Designing a nanobody against short-chain enoyl-CoA hydratase

The target, short-chain enoyl-CoA hydratase: MSSIYETLLYEVKDRVGIITINRPKQLNALNSQVYRDLYCILKQIERDDQVSAVIITGSGEKAFIAGADITEMKNMTANEARSFAILGKKVGIAIKEMPQPVIAAVNGFALGGGLELALSCDLILAVEKAKFGLPEINLGIIPGNGGTQRVTRLTNIIIAKELILFGGRINAQRACELGLINKVVTSEEGLLAEAMEWAGKLVQKSVIALSLAKSAINNGIDASLETALSYELQCFAQCFASRDQEEGMTAFLERRIPVFKGQ

The starting nanobody, numbered sequentially rather than by an antibody scheme: QVQLQESGGGLVQPGGSLRLSCAASGSIYSNAGMGWYRQDPGKGRELVALILSDGSTDYAGSVKGRFTISRDNAKNTVYLEMSSLKPEDTAVYYCNALIQLWRWSFRLFWGQGTQVTVSS

The two are predicted to dock like this:
Amino acid sequence: MSSIYETLLYEVKDRVGIITINRPKQLNALNSQVYRDLYCILKQIERDDQVSAVIITGSGEKAFIAGADITEMKNMTANEARSFAILGKKVGIAIKEMPQPVIAAVNGFALGGGLELALSCDLILAVEKAKFGLPEINLGIIPGNGGTQRVTRLTNIIIAKELILFGGRINAQRACELGLINKVVTSEEGLLAEAMEWAGKLVQKSVIALSLAKSAINNGIDASLETALSYELQCFAQCFASRDQEEGMTAFLERRIPVFKGQ
Amino acid sequence: QVQLQESGGGLVQPGGSLRLSCAASGSIYSNAGMGWYRQDPGKGRELVALILSDGSTDYAGSVKGRFTISRDNAKNTVYLEMSSLKPEDTAVYYCNALIQLWRWSFRLFWGQGTQVTVSS
């Protein structure tokens, strides 16, 4: 695959889009261009019927994303800082709204905006050596792309305040115990292979059903339970307008493996 | 960009009637289903009526027999005919729509809300 993006590598293997953050000399630090490139590729993938699942990972061996680029941020006004954070918010919304499931394959440091990007993904795998944290307080600022909210919702107020107010790091095993990530991969060389195995299983599912399930979860979580259940009902019923629903249930009754076509 | 535009709210006396409408505009591949919700201050939004893409409908028990939901697929518009209105029907009414933006992409959109007040 060509590297038509300044800050990313992108390739498609077996219907899996693989996005690699490619600023290894800067530990894959986020800047405005990384956010713009991510937004652009995610919007492209959203409508690409050759891609049914996505992996986001970092290049090199040290970092997934070790935070935001401080040289870009240092001289920002408050308005400029807000505009920078909005770029990251757009990326998070793009991930939330695209039909494809998105796996963060955390190959090393996931700090600050890096942890926030990982927490915007649908699933998170990490190597054992990975470290997670929100160190923004050590620079006199706070997490600006959802860390104060997503960490709290995934864990609890006390854990979130510990991570954010002290600005420390936790290892992958602790992140998994807290519910921040799905699985720790013990082999560094095996991270991408495990992510591809998970993505490969997702590619075999109905992309329509995956999209509707992802939407029901993401749009229901912050609504009242009754409103969320009404939305789930709409998504559930919509599955029955697809050919994939007929294929899935027919295959089950025939004791064969279904072949979903996303129709 | 998909947007929902509600209209038809207002003040009405008990026993009266109103017609709410909600038009979806923007880049729409298809409209999978639309509904009306209502919200009292300090509470969550409650389902009032739902109409699916195949025309089937569902109603909250408190409005069944008094409210009718319908849709005009050519205009991507949903209607709520409200009759025999009671003071308990006073609320902000929100339209929502599950919109297919593209072959695989389904997203929920909400309107801005329209006030219905039933009072003598």

All structures and outcomes here are computed predictions, and none has been measured in an experiment.

1. Does W104K make the nanobody a better predicted binder? No, a worse one than the starting design. In CDR3, W104 rests against target D49, P99 and V207 and hydrogen-bonds to the backbone of target G262. Lysine keeps the packing and adds a salt bridge with D49, but loses the G262 bond and brings its positive charge near target R15. That loss and the repulsion probably outweigh the new bridge, and W104 stays.

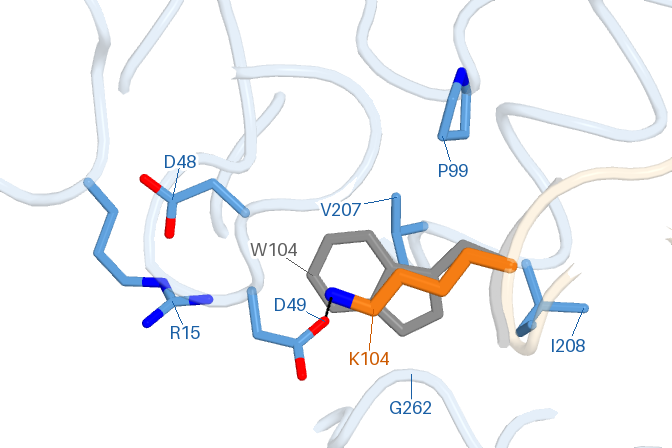
W104K beside target R15, D49, P99, V207 and G262, with the old side chain in gray, the new one in orange and target residues in blue. In every panel, a dashed line is a polar contact in that particular model; a bond that most other predictions lack is treated as absent in the text.

2. Is any binding penalty predicted from G33L/R107H? Yes, a large one, and the variant has no reliable placement on the target. G33 in CDR1 only grazes target Q234, while R107 in CDR3 forms a salt bridge with target E97. Leucine adds bulk, and histidine is shorter than arginine and mostly uncharged. Either replacement could be responsible, and neither is kept.

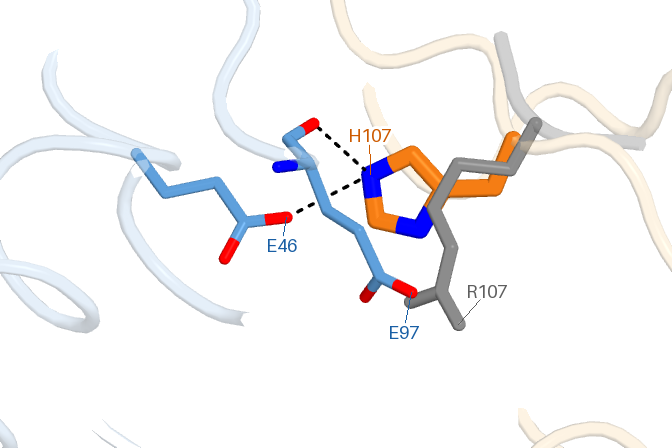
R107H with target E46 and E97.

3. Does G33H/W104L leave predicted binding intact? No, it impairs it severely, leaving the complex uncertain. Histidine puts a ring where glycine had no side chain, beside target Q234. Leucine keeps position 104 hydrophobic but is smaller than tryptophan and lacks a side-chain donor for the backbone of target G262. These possible costs cannot be separated, and the starting design remains the best so far.

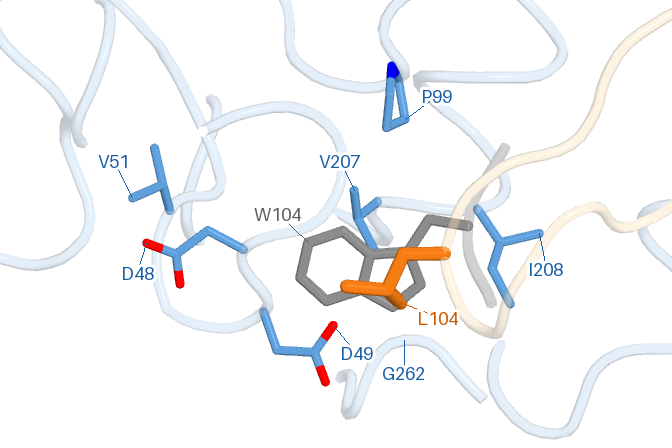
W104L with target D49, P99, V207 and G262.

4. Is the W102S/S105T variant a weaker or stronger predicted partner for the target? Apparently neither. Both positions lie in CDR3. W102 leans on target R47, whereas serine finds no lasting contact. S105 sits against target P99, whereas threonine only brushes P99, E46, E97 and S211. Binder L108 also picks up target N219. The lost packing seems dispensable here, but the variant brings no advantage and is set aside.

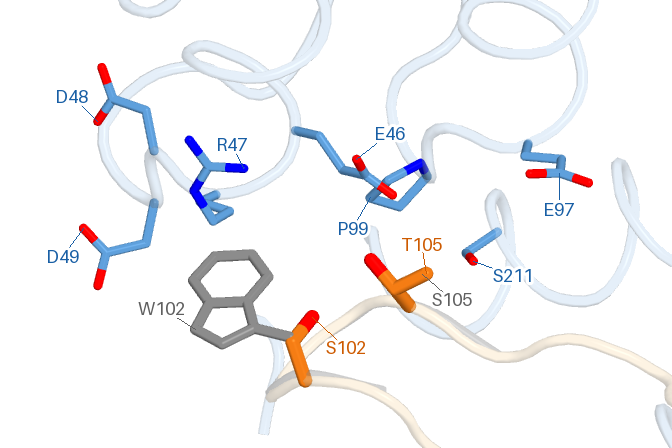
W102S/S105T with target E46, R47, E97, P99 and S211.

5. Does F106M/L108F make a better binder in the prediction? Yes, it does. In CDR3, methionine keeps the contacts F106 made with target L212 and Q238. L108 lay against target Y231, and phenylalanine extends this to N219, Q234 and C235. In the framework, Y37 gains a hydrogen bond to target S230 and contact with Y231, and L47 meets S230, although binder L98 loses target Y231 and Q238. The broader ring at 108 plausibly covers this helical surface better, but the gain belongs to the pair. Both replacements carry forward into the best design so far.

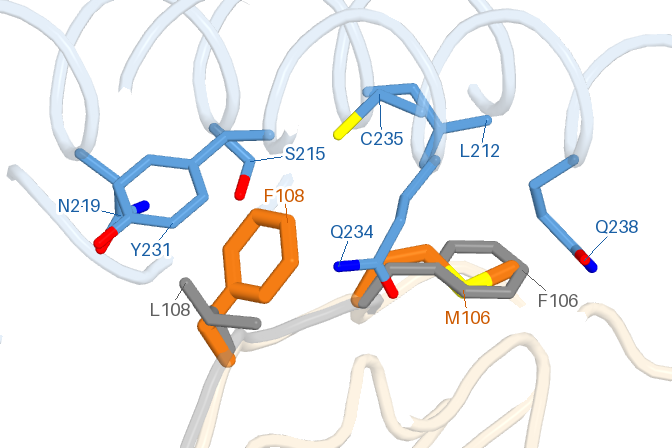
F106M/L108F with target L212, N219, Y231, Q234, C235 and Q238.

6. Does L52I/R103D carry a predicted binding penalty? Yes, a heavy one, with no dependable binding position. L52 in CDR2 touches target Q234, and isoleucine changes its shape while keeping it hydrophobic. R103 in CDR3 makes a salt bridge with target D49 and hydrogen-bonds to the backbone of target K261 and G262. Aspartate would set one acid against another, making it the likelier culprit, though it is not tested alone. The pair is dropped.

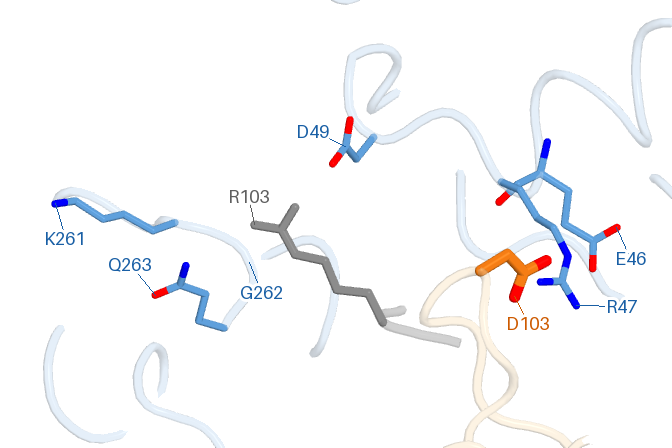
R103D, laid onto the earlier design's pose, with target D49, K261 and G262.

7. Is modelled binding intact after R103P/R107Y? No, it is badly impaired, and the nanobody's position becomes unclear. The replacements remove the positive charges that pair with target D49 and E97, respectively. Proline also restricts the backbone and could reshape CDR3. Lost charge pairing, an altered loop or both may explain the result, and both arginines stay.

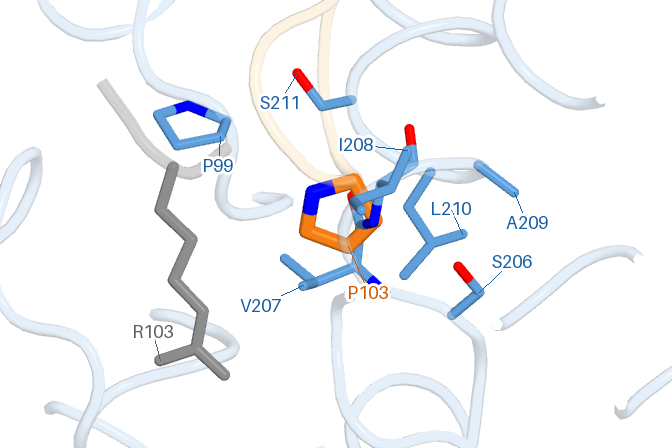
R103P, laid onto the earlier design's pose, with target P99, V207, I208 and S211.

8. Is the L50Q/W102Q variant expected to be a weaker or stronger partner? Neither, it seems. L50 in CDR2 lies against target L233 and Q234. Glutamine gives up L233 but touches and hydrogen-bonds to both Q234 and S230, the latter through its backbone. Q102 preserves tryptophan's contact with target R47 and its bond to the backbone of target E46. Elsewhere, binder M34 and I51 gain backbone bonds to Q234 as binder N96 loses its bond there. Extra hydrogen bonds need not help, perhaps because polar groups must shed water to form them. The variant is not adopted.

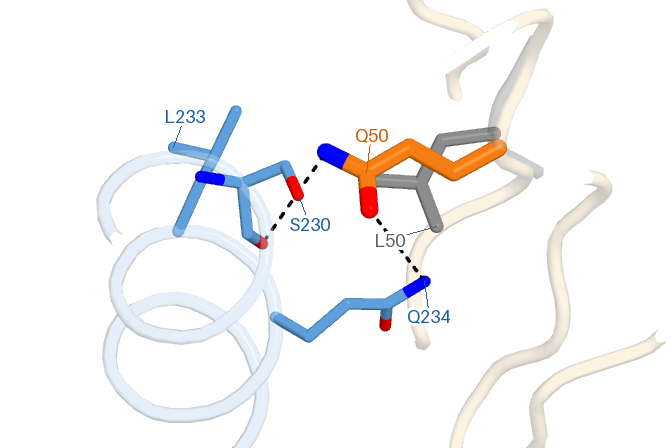
L50Q with target S230, L233 and Q234.

9. Does W102S/W104R improve predicted binding? No, it makes it far worse, and no convincing complex emerges. W102 had engaged target E46 and R47, and W104 had nestled against target D49, P99 and V207. Since W102S was tolerated in variant 4, on an earlier design, suspicion falls mainly on W104R. Like lysine, arginine trades the aromatic ring for a flexible, charged chain. Both tryptophans remain.

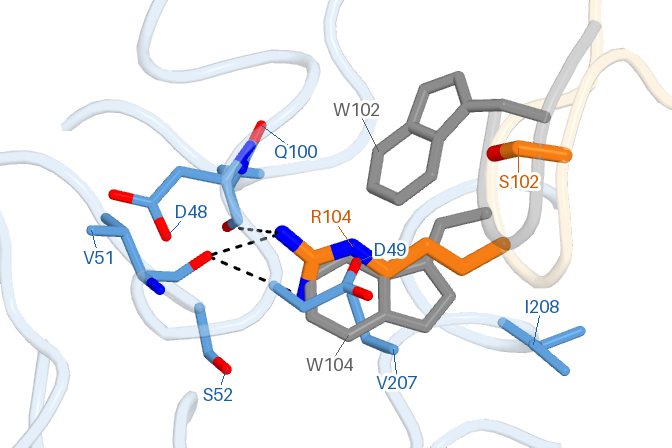
W102S/W104R with target D48, D49, V51, Q100, V207 and I208.

10. Is there a computed binding penalty from R107D? Yes, a large one, and the nanobody can no longer be placed with confidence. R107 both lies against target E97 and forms a salt bridge with it. Aspartate is much shorter and carries the same charge as E97, so attraction probably turns to repulsion. This lone replacement gives direct support for keeping R107.

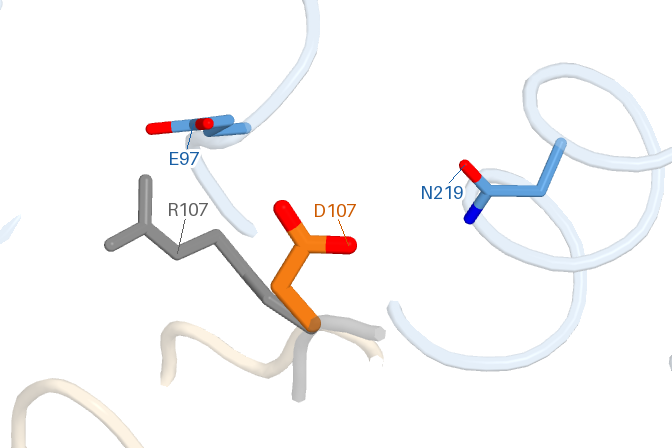
R107D with target E97 and N219.

11. Does L52T/R103K leave predicted binding intact? Yes, and it improves it. The smaller, polar T52 rests against target A237, where leucine touched Q234. K103 retains the salt bridge with target D49 but gives up arginine's bonds to the backbone of target K261 and G262. Binder M34 and I51 gain backbone bonds to Q234, binder S53 bonds to target Q238, and binder N96 loses its Q234 bond. Charge may therefore matter more at 103 than the extra bonds do. Neither replacement can be credited alone, and both join the best design so far.

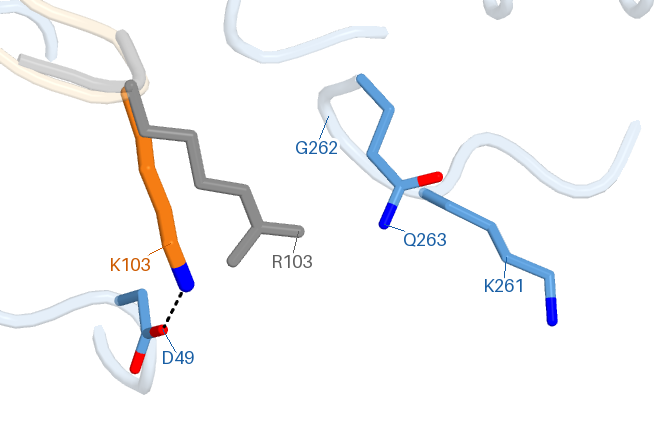
R103K with target D49, K261 and G262.

12. Is the L50I variant a weaker or stronger partner in the model? Stronger, it appears. In the best design so far, L50 touches target L233, while isoleucine spans S230, L233 and Q234. In the framework, binder E46 gains hydrogen bonds to target S224 and T227, and binder L47 meets target E226. Branching nearer the backbone may fit this helix more closely and help seat the framework. L50I carries forward.

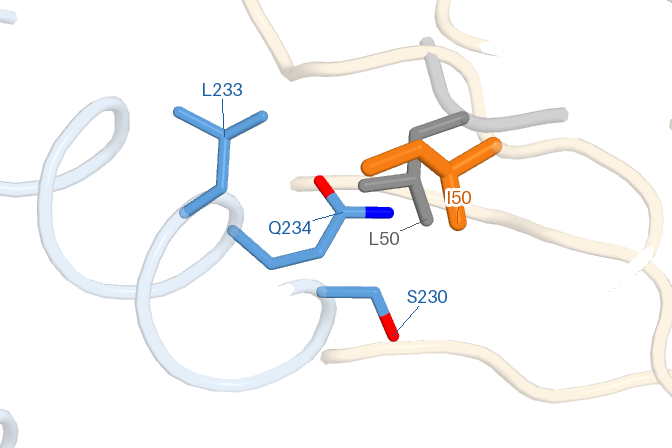
L50I with target S230, L233 and Q234.

13. Does W102S/F108D make the nanobody a better predicted binder? No, a much worse one, with no trustworthy arrangement on the target. W102 had contacted target R47 and D49, and F108 had covered target N219, Y231, Q234 and C235. Aspartate offers that uncharged patch a small, charged group that is costly to bury. Given the earlier tolerance of W102S, F108D is the more probable cause. Neither is kept.

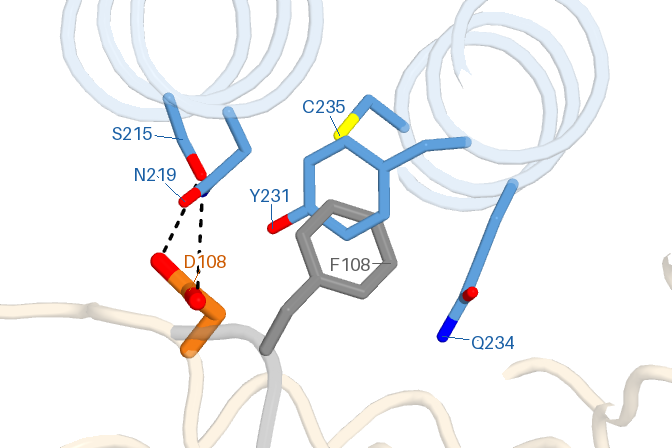
F108D with target N219, Y231, Q234 and C235.

14. Is any binding penalty expected from K103L/F108V? Yes, a severe one, and the binding geometry is left in doubt. Leucine cannot replace lysine's salt bridge with target D49. Valine is hydrophobic but probably too short to cover the patch around target Y231 and C235. Either loss could contribute, and K103 and F108 stay.

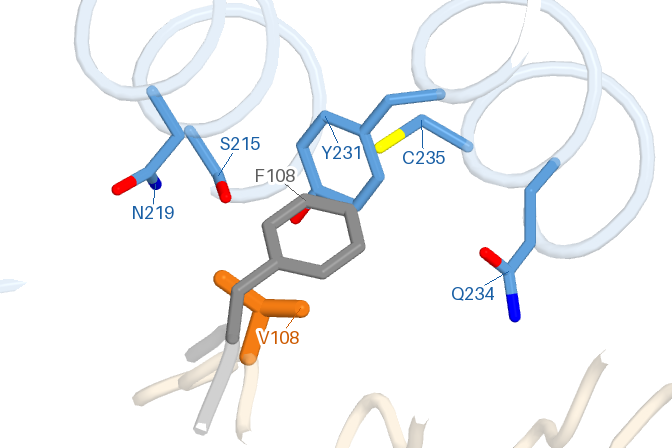
F108V with target N219, Y231, Q234 and C235.

15. Does computed binding survive W102T/K103E intact? No, it suffers greatly, and the model finds no clear way to dock the nanobody. Threonine removes the ring that lay against target R47 and D49, while glutamate reverses the charge that paired with D49. Repulsion from D49 would fit both this result and variant 6, although each includes a second replacement. The pair is discarded.

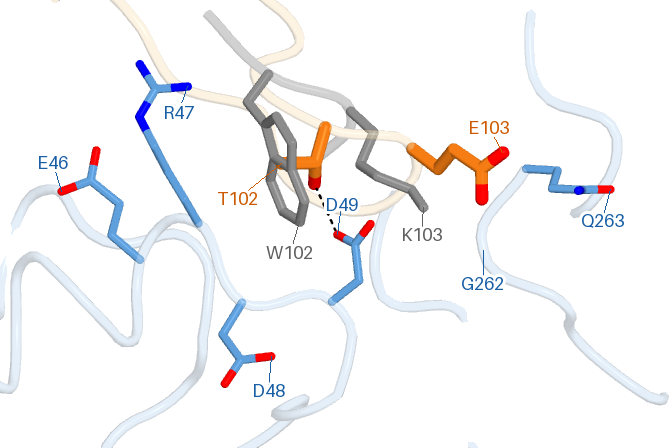
W102T/K103E with target E46, R47, D49 and G262.

16. Is the G33V/W104R variant a weaker or stronger predicted partner? Much weaker, it appears. Glycine scarcely reached target Q234, whereas V33 contacts Q234, A237 and Q238 and makes backbone hydrogen bonds to Q234 and Q238. However, binder A32 loses Q238 and binder M34 loses its Q234 bond. R104 still touches target D49 and V207, but loses tryptophan's contacts with P99, S211 and G262 and approaches the like-charged target R15. The echo of W104K points to position 104, without clearing G33V. Neither is kept.

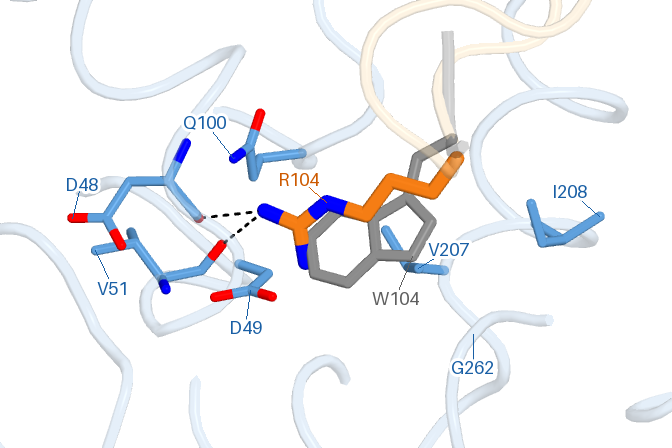
W104R with target D49, V51, V207, I208 and G262.

The best design overall is variant 12, which carries L50I/L52T/R103K/F106M/L108F. It is predicted to bind far better than the start, with a confidently modelled interface.

Its sequence: QVQLQESGGGLVQPGGSLRLSCAASGSIYSNAGMGWYRQDPGKGRELVAIITSDGSTDYAGSVKGRFTISRDNAKNTVYLEMSSLKPEDTAVYYCNALIQLWKWSMRFFWGQGTQVTVSS

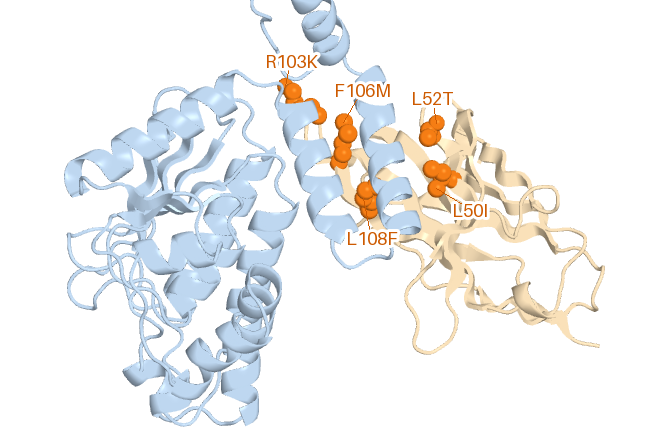
The whole final complex, with the target in pale blue, the binder in pale orange and the side chains that differ from the start as orange spheres.

Against this target, the predictions favor a CDR3 with tryptophan at 104, where it meets target D49, P99, V207, S211 and G262. They also favor positive side chains facing two target acids: lysine or arginine at 103 for D49, and arginine at 107 for E97.

Along the target helix from E226 to Q238, the predictions favor close, mostly hydrophobic packing. Isoleucine at binder position 50 fits against target S230, L233 and Q234, and phenylalanine at 108 covers Y231, Q234 and C235, with binder L98, Y37, L47 and W110 in support. M106 and T52 suit the design, though each arrives with another replacement. Position 102 appears more forgiving, accepting serine or glutamine in some combinations.

The clearest things to avoid, by these predictions, are an acid at 107 and a positive charge at 104, near target R15. Acidic or uncharged residues at 103, small or acidic residues at 108, and bulk in place of G33 also accompany large predicted losses, but only in paired replacements, so those cautions are less certain.